Client: The target is a GntR family transcriptional regulator: MNTTTDGTASGVGKRTRAAEPREPKHETLRRALLDLVEGAAPHDPLPSERDLMARYDVSRVTVRRAIERLSQEGHVYRVQGSGTFVAERETISKSLHLTSFSEDIRARRMTPAGRLLLMERVPADVVNARDLFVEPGTPLIHLERLRTADGEPMCLENVWLPEALLPGLLDQGEPASLYTLLERAGAAPESAQQTVRATLVDAAQAALLNVPPQFPALYVERVTRDARGRAVERAVSLYRADRYDFTFTITRERRP

The starting minibinder is: GKKERDLRYLKRAIEILQEVIAALKRQLAAVGDGDDRDELRRQIKANQDWLQKNQDAYAAIAAQ

The predicted pose of the binder on its target:
Amino acid sequence: MNTTTDGTASGVGKRTRAAEPREPKHETLRRALLDLVEGAAPHDPLPSERDLMARYDVSRVTVRRAIERLSQEGHVYRVQGSGTFVAERETISKSLHLTSFSEDIRARRMTPAGRLLLMERVPADVVNARDLFVEPGTPLIHLERLRTADGEPMCLENVWLPEALLPGLLDQGEPASLYTLLERAGAAPESAQQTVRATLVDAAQAALLNVPPQFPALYVERVTRDARGRAVERAVSLYRADRYDFTFTITRERRP
Amino acid sequence: GKKERDLRYLKRAIEILQEVIAALKRQLAAVGDGDDRDELRRQIKANQDWLQKNQDAYAAIAAQ
Repeated sequence: MNTTTDGTASGVGKRTRAAEPREPKHETLRRALLDLVEGAAPHDPLPSERDLMARYDVSRVTVRRAIERLSQEGHVYRVQGSGTFVAERETISKSLHLTSFSEDIRARRMTPAGRLLLMERVPADVVNARDLFVEPGTPLIHLERLRTADGEPMCLENVWLPEALLPGLLDQGEPASLYTLLERAGAAPESAQQTVRATLVDAAQAALLNVPPQFPALYVERVTRDARGRAVERAVSLYRADRYDFTFTITRERRP
Repeated sequence: GKKERDLRYLKRAIEILQEVIAALKRQLAAVGDGDDRDELRRQIKANQDWLQKNQDAYAAIAAQ
């Protein structure tokens, strides 16, 4: 922005210069903000997005990308309506990142897709009834998909949800976004408990994943809850162990 | 049960391989001579072999 703040004596806008850094502007800004974070106390505010746009002569998109990157790295956190603050690292390490398969694949600059294998009504078995906190026999929608990245199989995904949360889903067919439908129904995903185990795929699973039988996979079980604590989705997914990993930052709590 | 799931998975795997093979054959028909043709032929052969293995597996389970 060529416009300076009202309090600025010069009033001179930024000079146009030959581009010096080759990296994206949001990465350059991220590094500048890291210096501010290093010198700040936990919970100190960062300058507003508006101030950052003006100070560094960058777009809102650039500022948002830099802040999102710092947030993903655990350096800052956002409070809606109040701004961005320096994170206490122990607090960030306890925040679960509830991301979709598509989000994970796009973050790696690949094209996510999927193929529907099954979509049906099923009665809740013992495991689903327990995890979804419904009576055995309760109608569930079962959605089974083969998930791909750049056309390559990555994950065999099974999802169960109470039909009552999304009446008519079965008649509508495979949703573009299950999370969006849950949000519209007042059952927005808020948190999840996730368990990850090693397993070996059987022959039929291997055929779909295009790997040899007994290939190593990550067995991922997730129970997703809304803000009221209601279980809204149970998922069981098999990820090829050679193509997918789970990475997250953890910290040691400070002792009293 | 498991038999029904396995047949569903194998049927879908077979369908996917048939689509892949058909796409590769169209690509082969569209390219000129050269190294690209030989690679496409190798890919077609590999997918045909995989298809046969899955078809055999399907038949074996369906016969139970």

Where do they meet?

Consultant: The binder's first helix lies across a hydrophobic patch formed by the target's L117, L118, A204, A207 and L208, bordered by positive R115 and negative E144 and D202. The binder has 64 residues, so every number above 100 belongs to the target. All structures and effects on binding here are computed predictions, not laboratory measurements.

Client: What does D6W do in the first helix?

Consultant: It ranks far worse, so the start remains our baseline, the best design so far. D6 rests against A204, close to the like-charged D202. Tryptophan removes that repulsion, yet the binder has no reliable placement, perhaps because the ring is too bulky here.

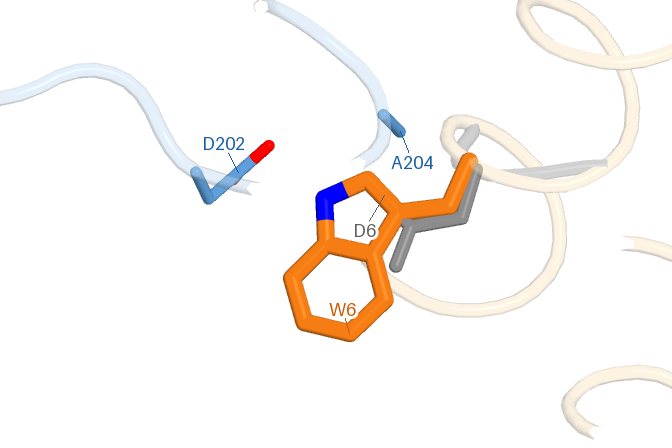
D6W laid onto the earlier pose near target D202 and A204, with the old side chain gray, the new one orange and target residues blue. Each close-up shows one of several predicted models, with close polar atoms joined by dashes; some don't hold up in repeat predictions, and the text doesn't count them.

Client: And A13L/I16D, further along that helix?

Consultant: The pair also ranks far worse. A13 fits against A207 and L208, and I16 against R115, but the variant has no convincing pose. Crowding at 13 or lost hydrophobic packing at 16 could be responsible.

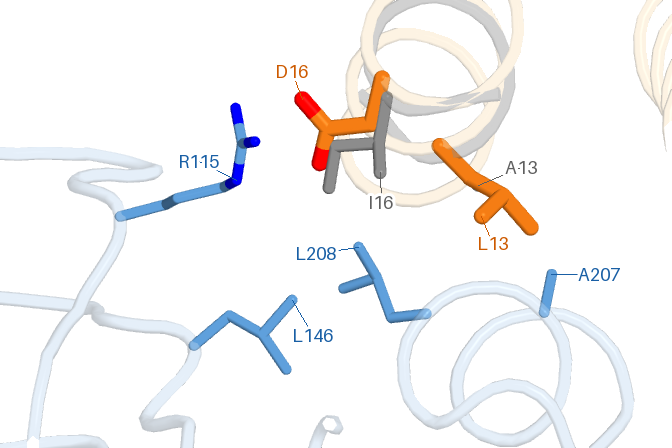
A13L/I16D on the earlier pose, with target R115, L146, A207 and L208.

Client: How does W50R fare in the second helix?

Consultant: It ranks far better and becomes the baseline. Both tryptophan and arginine only graze N210, so the contacts don't explain the gain.

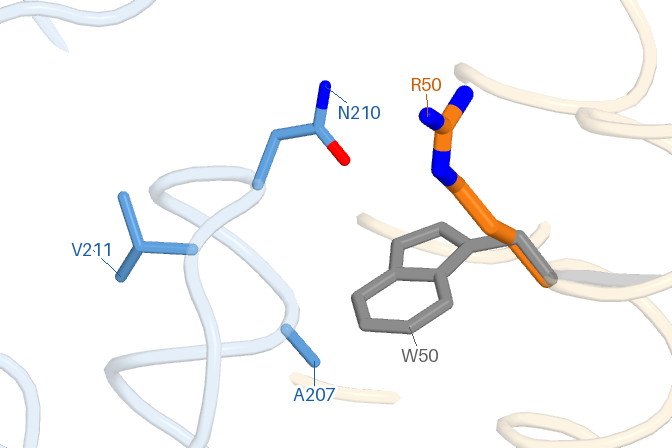
W50R beside target A207, N210 and V211.

Client: What about R8D in the first helix?

Consultant: That ranks far worse. R8 lies against L118 and forms a salt bridge with E144. Aspartate is shorter and would likely repel E144, which may be why no dependable pose emerges.

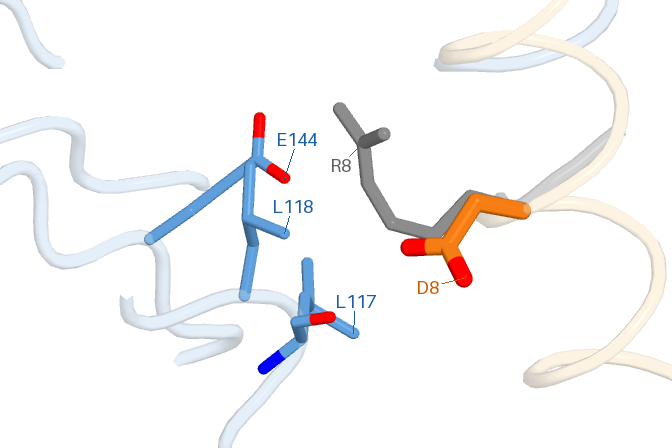
R8D on the earlier pose, with target L117, L118 and E144.

Client: What happens with A13F?

Consultant: The variant ranks far worse. The binder sits differently, with F13 against P123 and G137 instead of alanine's partners, A207 and L208. The original spot probably has room only for a small side chain.

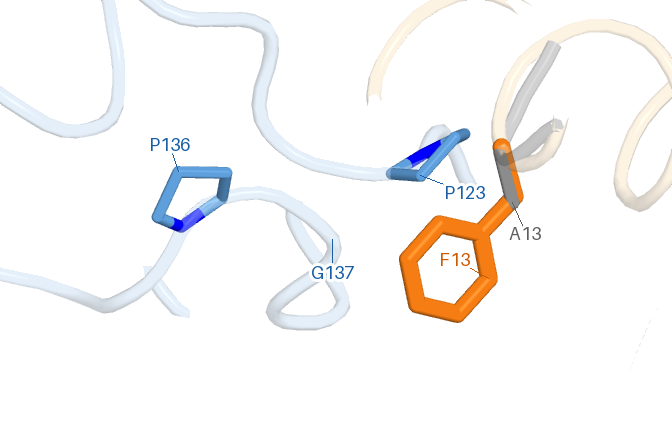
A13F near target P123, P136 and G137, with the old binder laid onto the new pose.

Client: And next door, R12N?

Consultant: It ranks better and is carried forward. Arginine touches L117 and L208 and hydrogen-bonds to the backbone of L116. Asparagine keeps only the L117 contact, but the binder's E15 gains a salt bridge with R115. Removing a positive charge near R115 may favor that pairing.

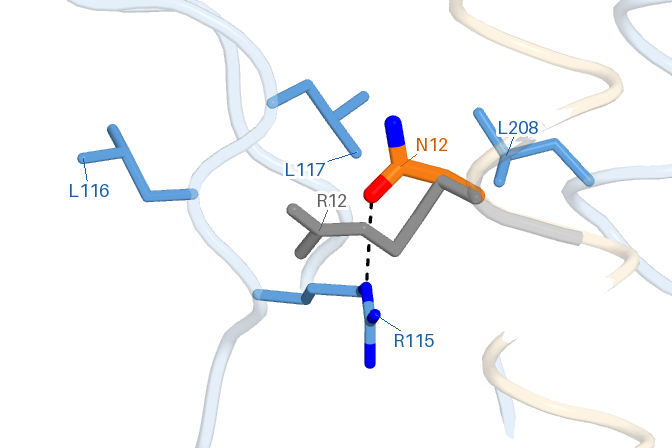
R12N among target R115, L116, L117 and L208.

Client: How does Y9K in the first helix compare?

Consultant: Far worse than the baseline. Y9 contacts L117, L156, A204, Q205 and L208, and hydrogen-bonds to E144. With lysine, the binder cannot be placed with confidence, suggesting that this baseline depends on the ring's broad packing.

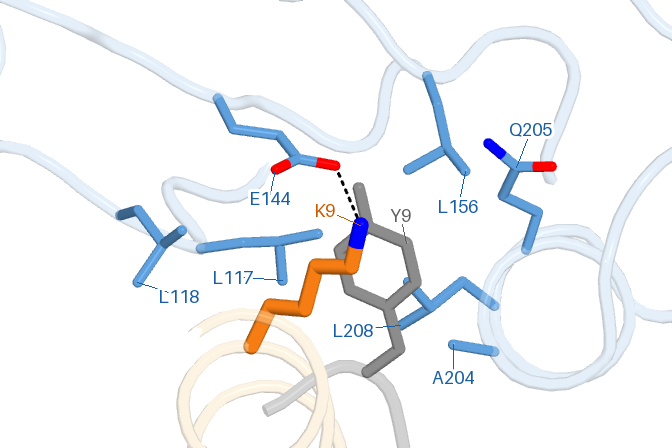
Y9K with target residues including L117, E144, L156 and L208.

Client: What about R8P?

Consultant: Proline ranks far worse, with no trustworthy pose. Like aspartate, it cannot replace arginine's reach to L118 or its bridge to E144. Lacking a backbone amide hydrogen, it may also disrupt the first helix.

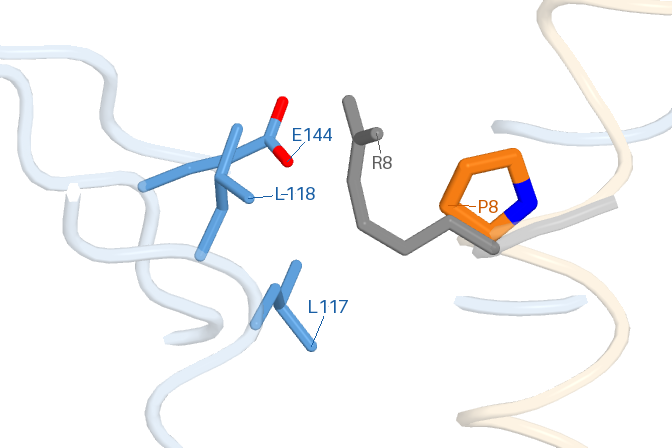
R8P on the earlier pose, beside target L117, L118 and E144.

Client: And R5T, near the start of that helix?

Consultant: This one ranks far worse too. R5 forms a salt bridge with D202, whereas the short, neutral threonine makes no lasting contact. The binder shifts and its K2 pairs with D202, apparently without making up the loss.

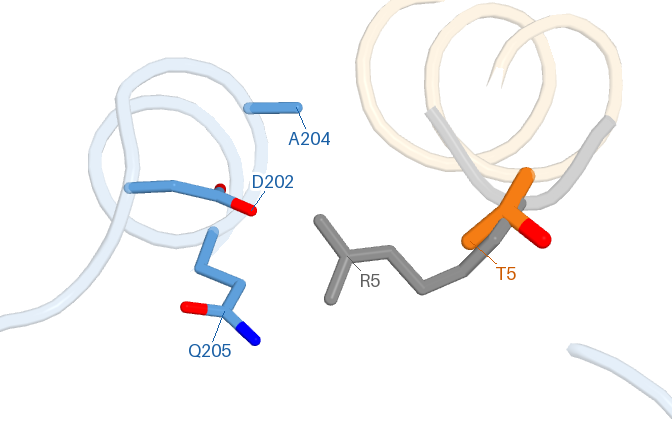
R5T near target D202, A204 and Q205.

Client: What comes of N12D/R50H, one mutation in each helix?

Consultant: Together they rank worse, so neither is kept. D12 touches L117 as asparagine does, and H50 turns a glancing contact with N210 into a hydrogen bond, but the binder's Y9 loses its contact with L117. That loss may matter, though neither mutation can be singled out.

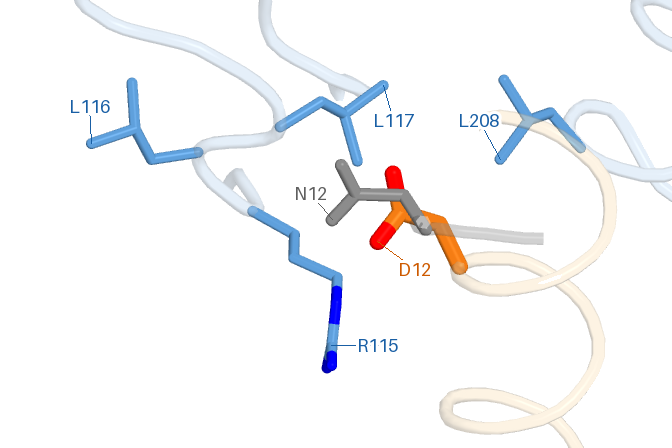
N12D with target R115, L116, L117 and L208.

Client: What does I16D do by itself?

Consultant: It ranks far worse and leaves the pose uncertain. Aspartate might seem a natural partner for R115, but isoleucine packs against that arginine, and a short, charged group probably cannot replace its nonpolar surface. This mutation could be enough to account for the A13L/I16D result.

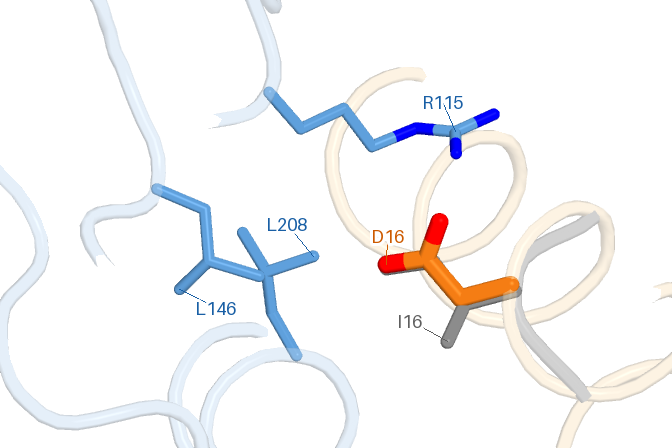
I16D on the earlier pose, near target R115, L146 and L208.

Client: And Y9K/R50W together?

Consultant: The combination ranks better and becomes the baseline. The binder adopts a different pose, in which K9 gives up much of tyrosine's packing but lies against L117 and L118 and forms a salt bridge with E144. Where R50 only brushes N210, W50 contacts R115, L146, P153 and N210 and hydrogen-bonds to the backbone of A207 and L208. Since Y9K ranks far worse alongside R50, lysine seems to need tryptophan anchoring the second helix.

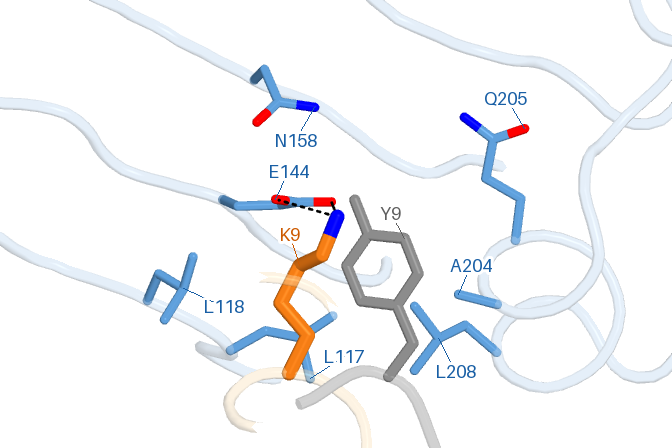
Y9K with target residues including L117, L118 and E144.

Client: From there, what about K9Y/K45E?

Consultant: It ranks far worse. Tyrosine regains its broad contacts in place of lysine's salt bridge, and the pose changes again. Position 45, in the second helix, has no stable target contact with either residue. That points toward position 9, although the charge reversal at 45 could contribute.

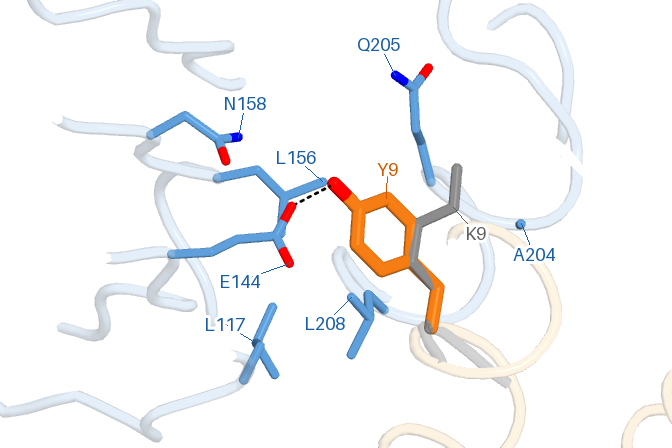
K9Y near target L117, E144, L156 and L208, with the old binder laid onto the new pose.

Client: How about V31S/K53R, in the loop and second helix?

Consultant: The ranking is essentially unchanged, and the baseline stays. Neither residue at 31 engages the target. R53 keeps lysine's hydrogen bond to N210 and adds packing there and on V211, plus a hydrogen bond to the V211 backbone. The binder's W50 loses contact with R115, so the changes may cancel.

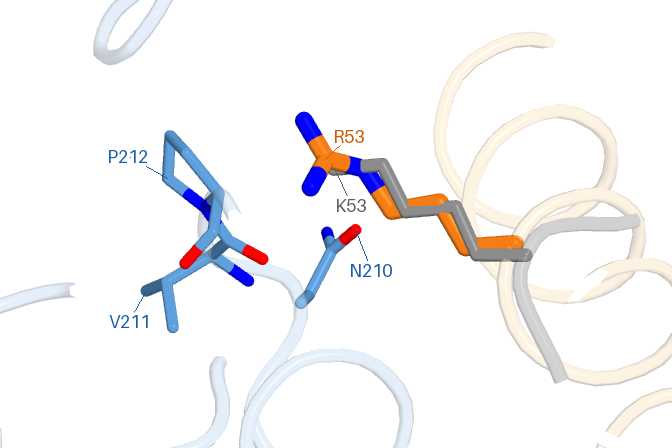
K53R beside target N210, V211 and P212.

Client: And D6E/A57T, one in each helix?

Consultant: That pair ranks far worse, with no reliable placement. D6 sits against A204 near D202, while A57 lightly touches A203 and A207. Both replacements are larger and could crowd this target helix, but their effects cannot be separated.

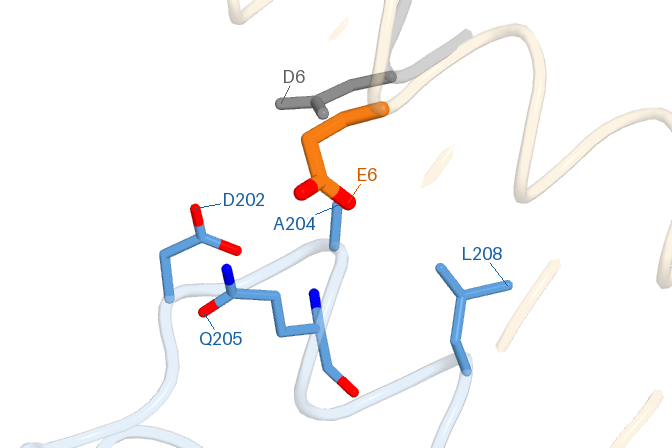
D6E on the earlier pose, with target D202, A204, Q205 and L208.

Client: What does I16Y do?

Consultant: It ranks better and is kept. Tyrosine preserves the packing against R115 and also reaches L146, plausibly because a flat ring suits both arginine and leucine. The binder's E15 and E19 gain salt bridges with R115, and its N12 gains contact with L117, although W50 no longer touches R115.

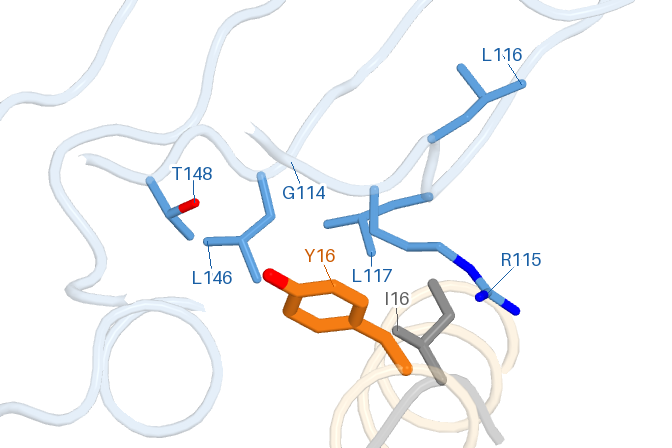
I16Y with target residues including R115, L117 and L146.

Client: Which design ranks best overall?

Consultant: That variant, which carries Y9K/R12N/I16Y relative to the start, with tryptophan back at 50. It ranks far better than the start, and its interface is predicted with confidence. Its sequence is: GKKERDLRKLKNAIEYLQEVIAALKRQLAAVGDGDDRDELRRQIKANQDWLQKNQDAYAAIAAQ

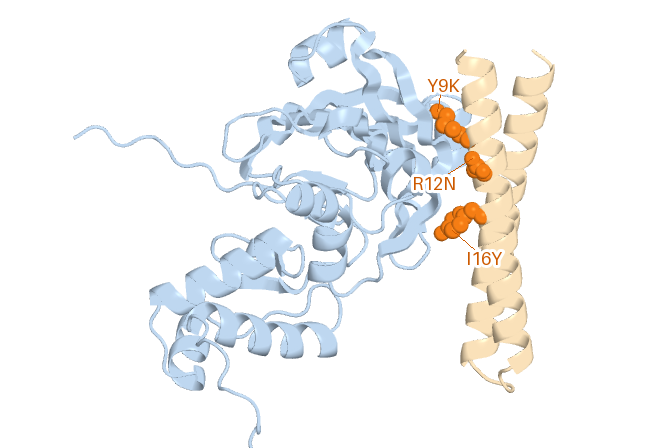
The final complex, with the target pale blue, the binder pale orange and side chains that differ from the start as orange spheres.

Client: So what does this target want from a binder?

Consultant: The predictions favor two helices sharing a hydrophobic patch, with complementary charges around it. On the binder, aromatic Y16 covers the target's R115 and L146, while W50 packs against L146, P153 and L208. K9 pairs with E144, but is favored only alongside W50, so those positions are best judged together.

Around the edge, the modelled interface uses positive K2 against D202, positive R5 and R8 against E120, and negative E15 and E19 against R115. Neutral N12 and N54 hydrogen-bond to the target's backbone, and K53 to N210.

The predictions also favor keeping positions 6 and 13 small. They disfavor large rings there, aspartate at 8 or 16, proline at 8 and threonine at 5, though those comparisons all come from baselines in the earlier pose.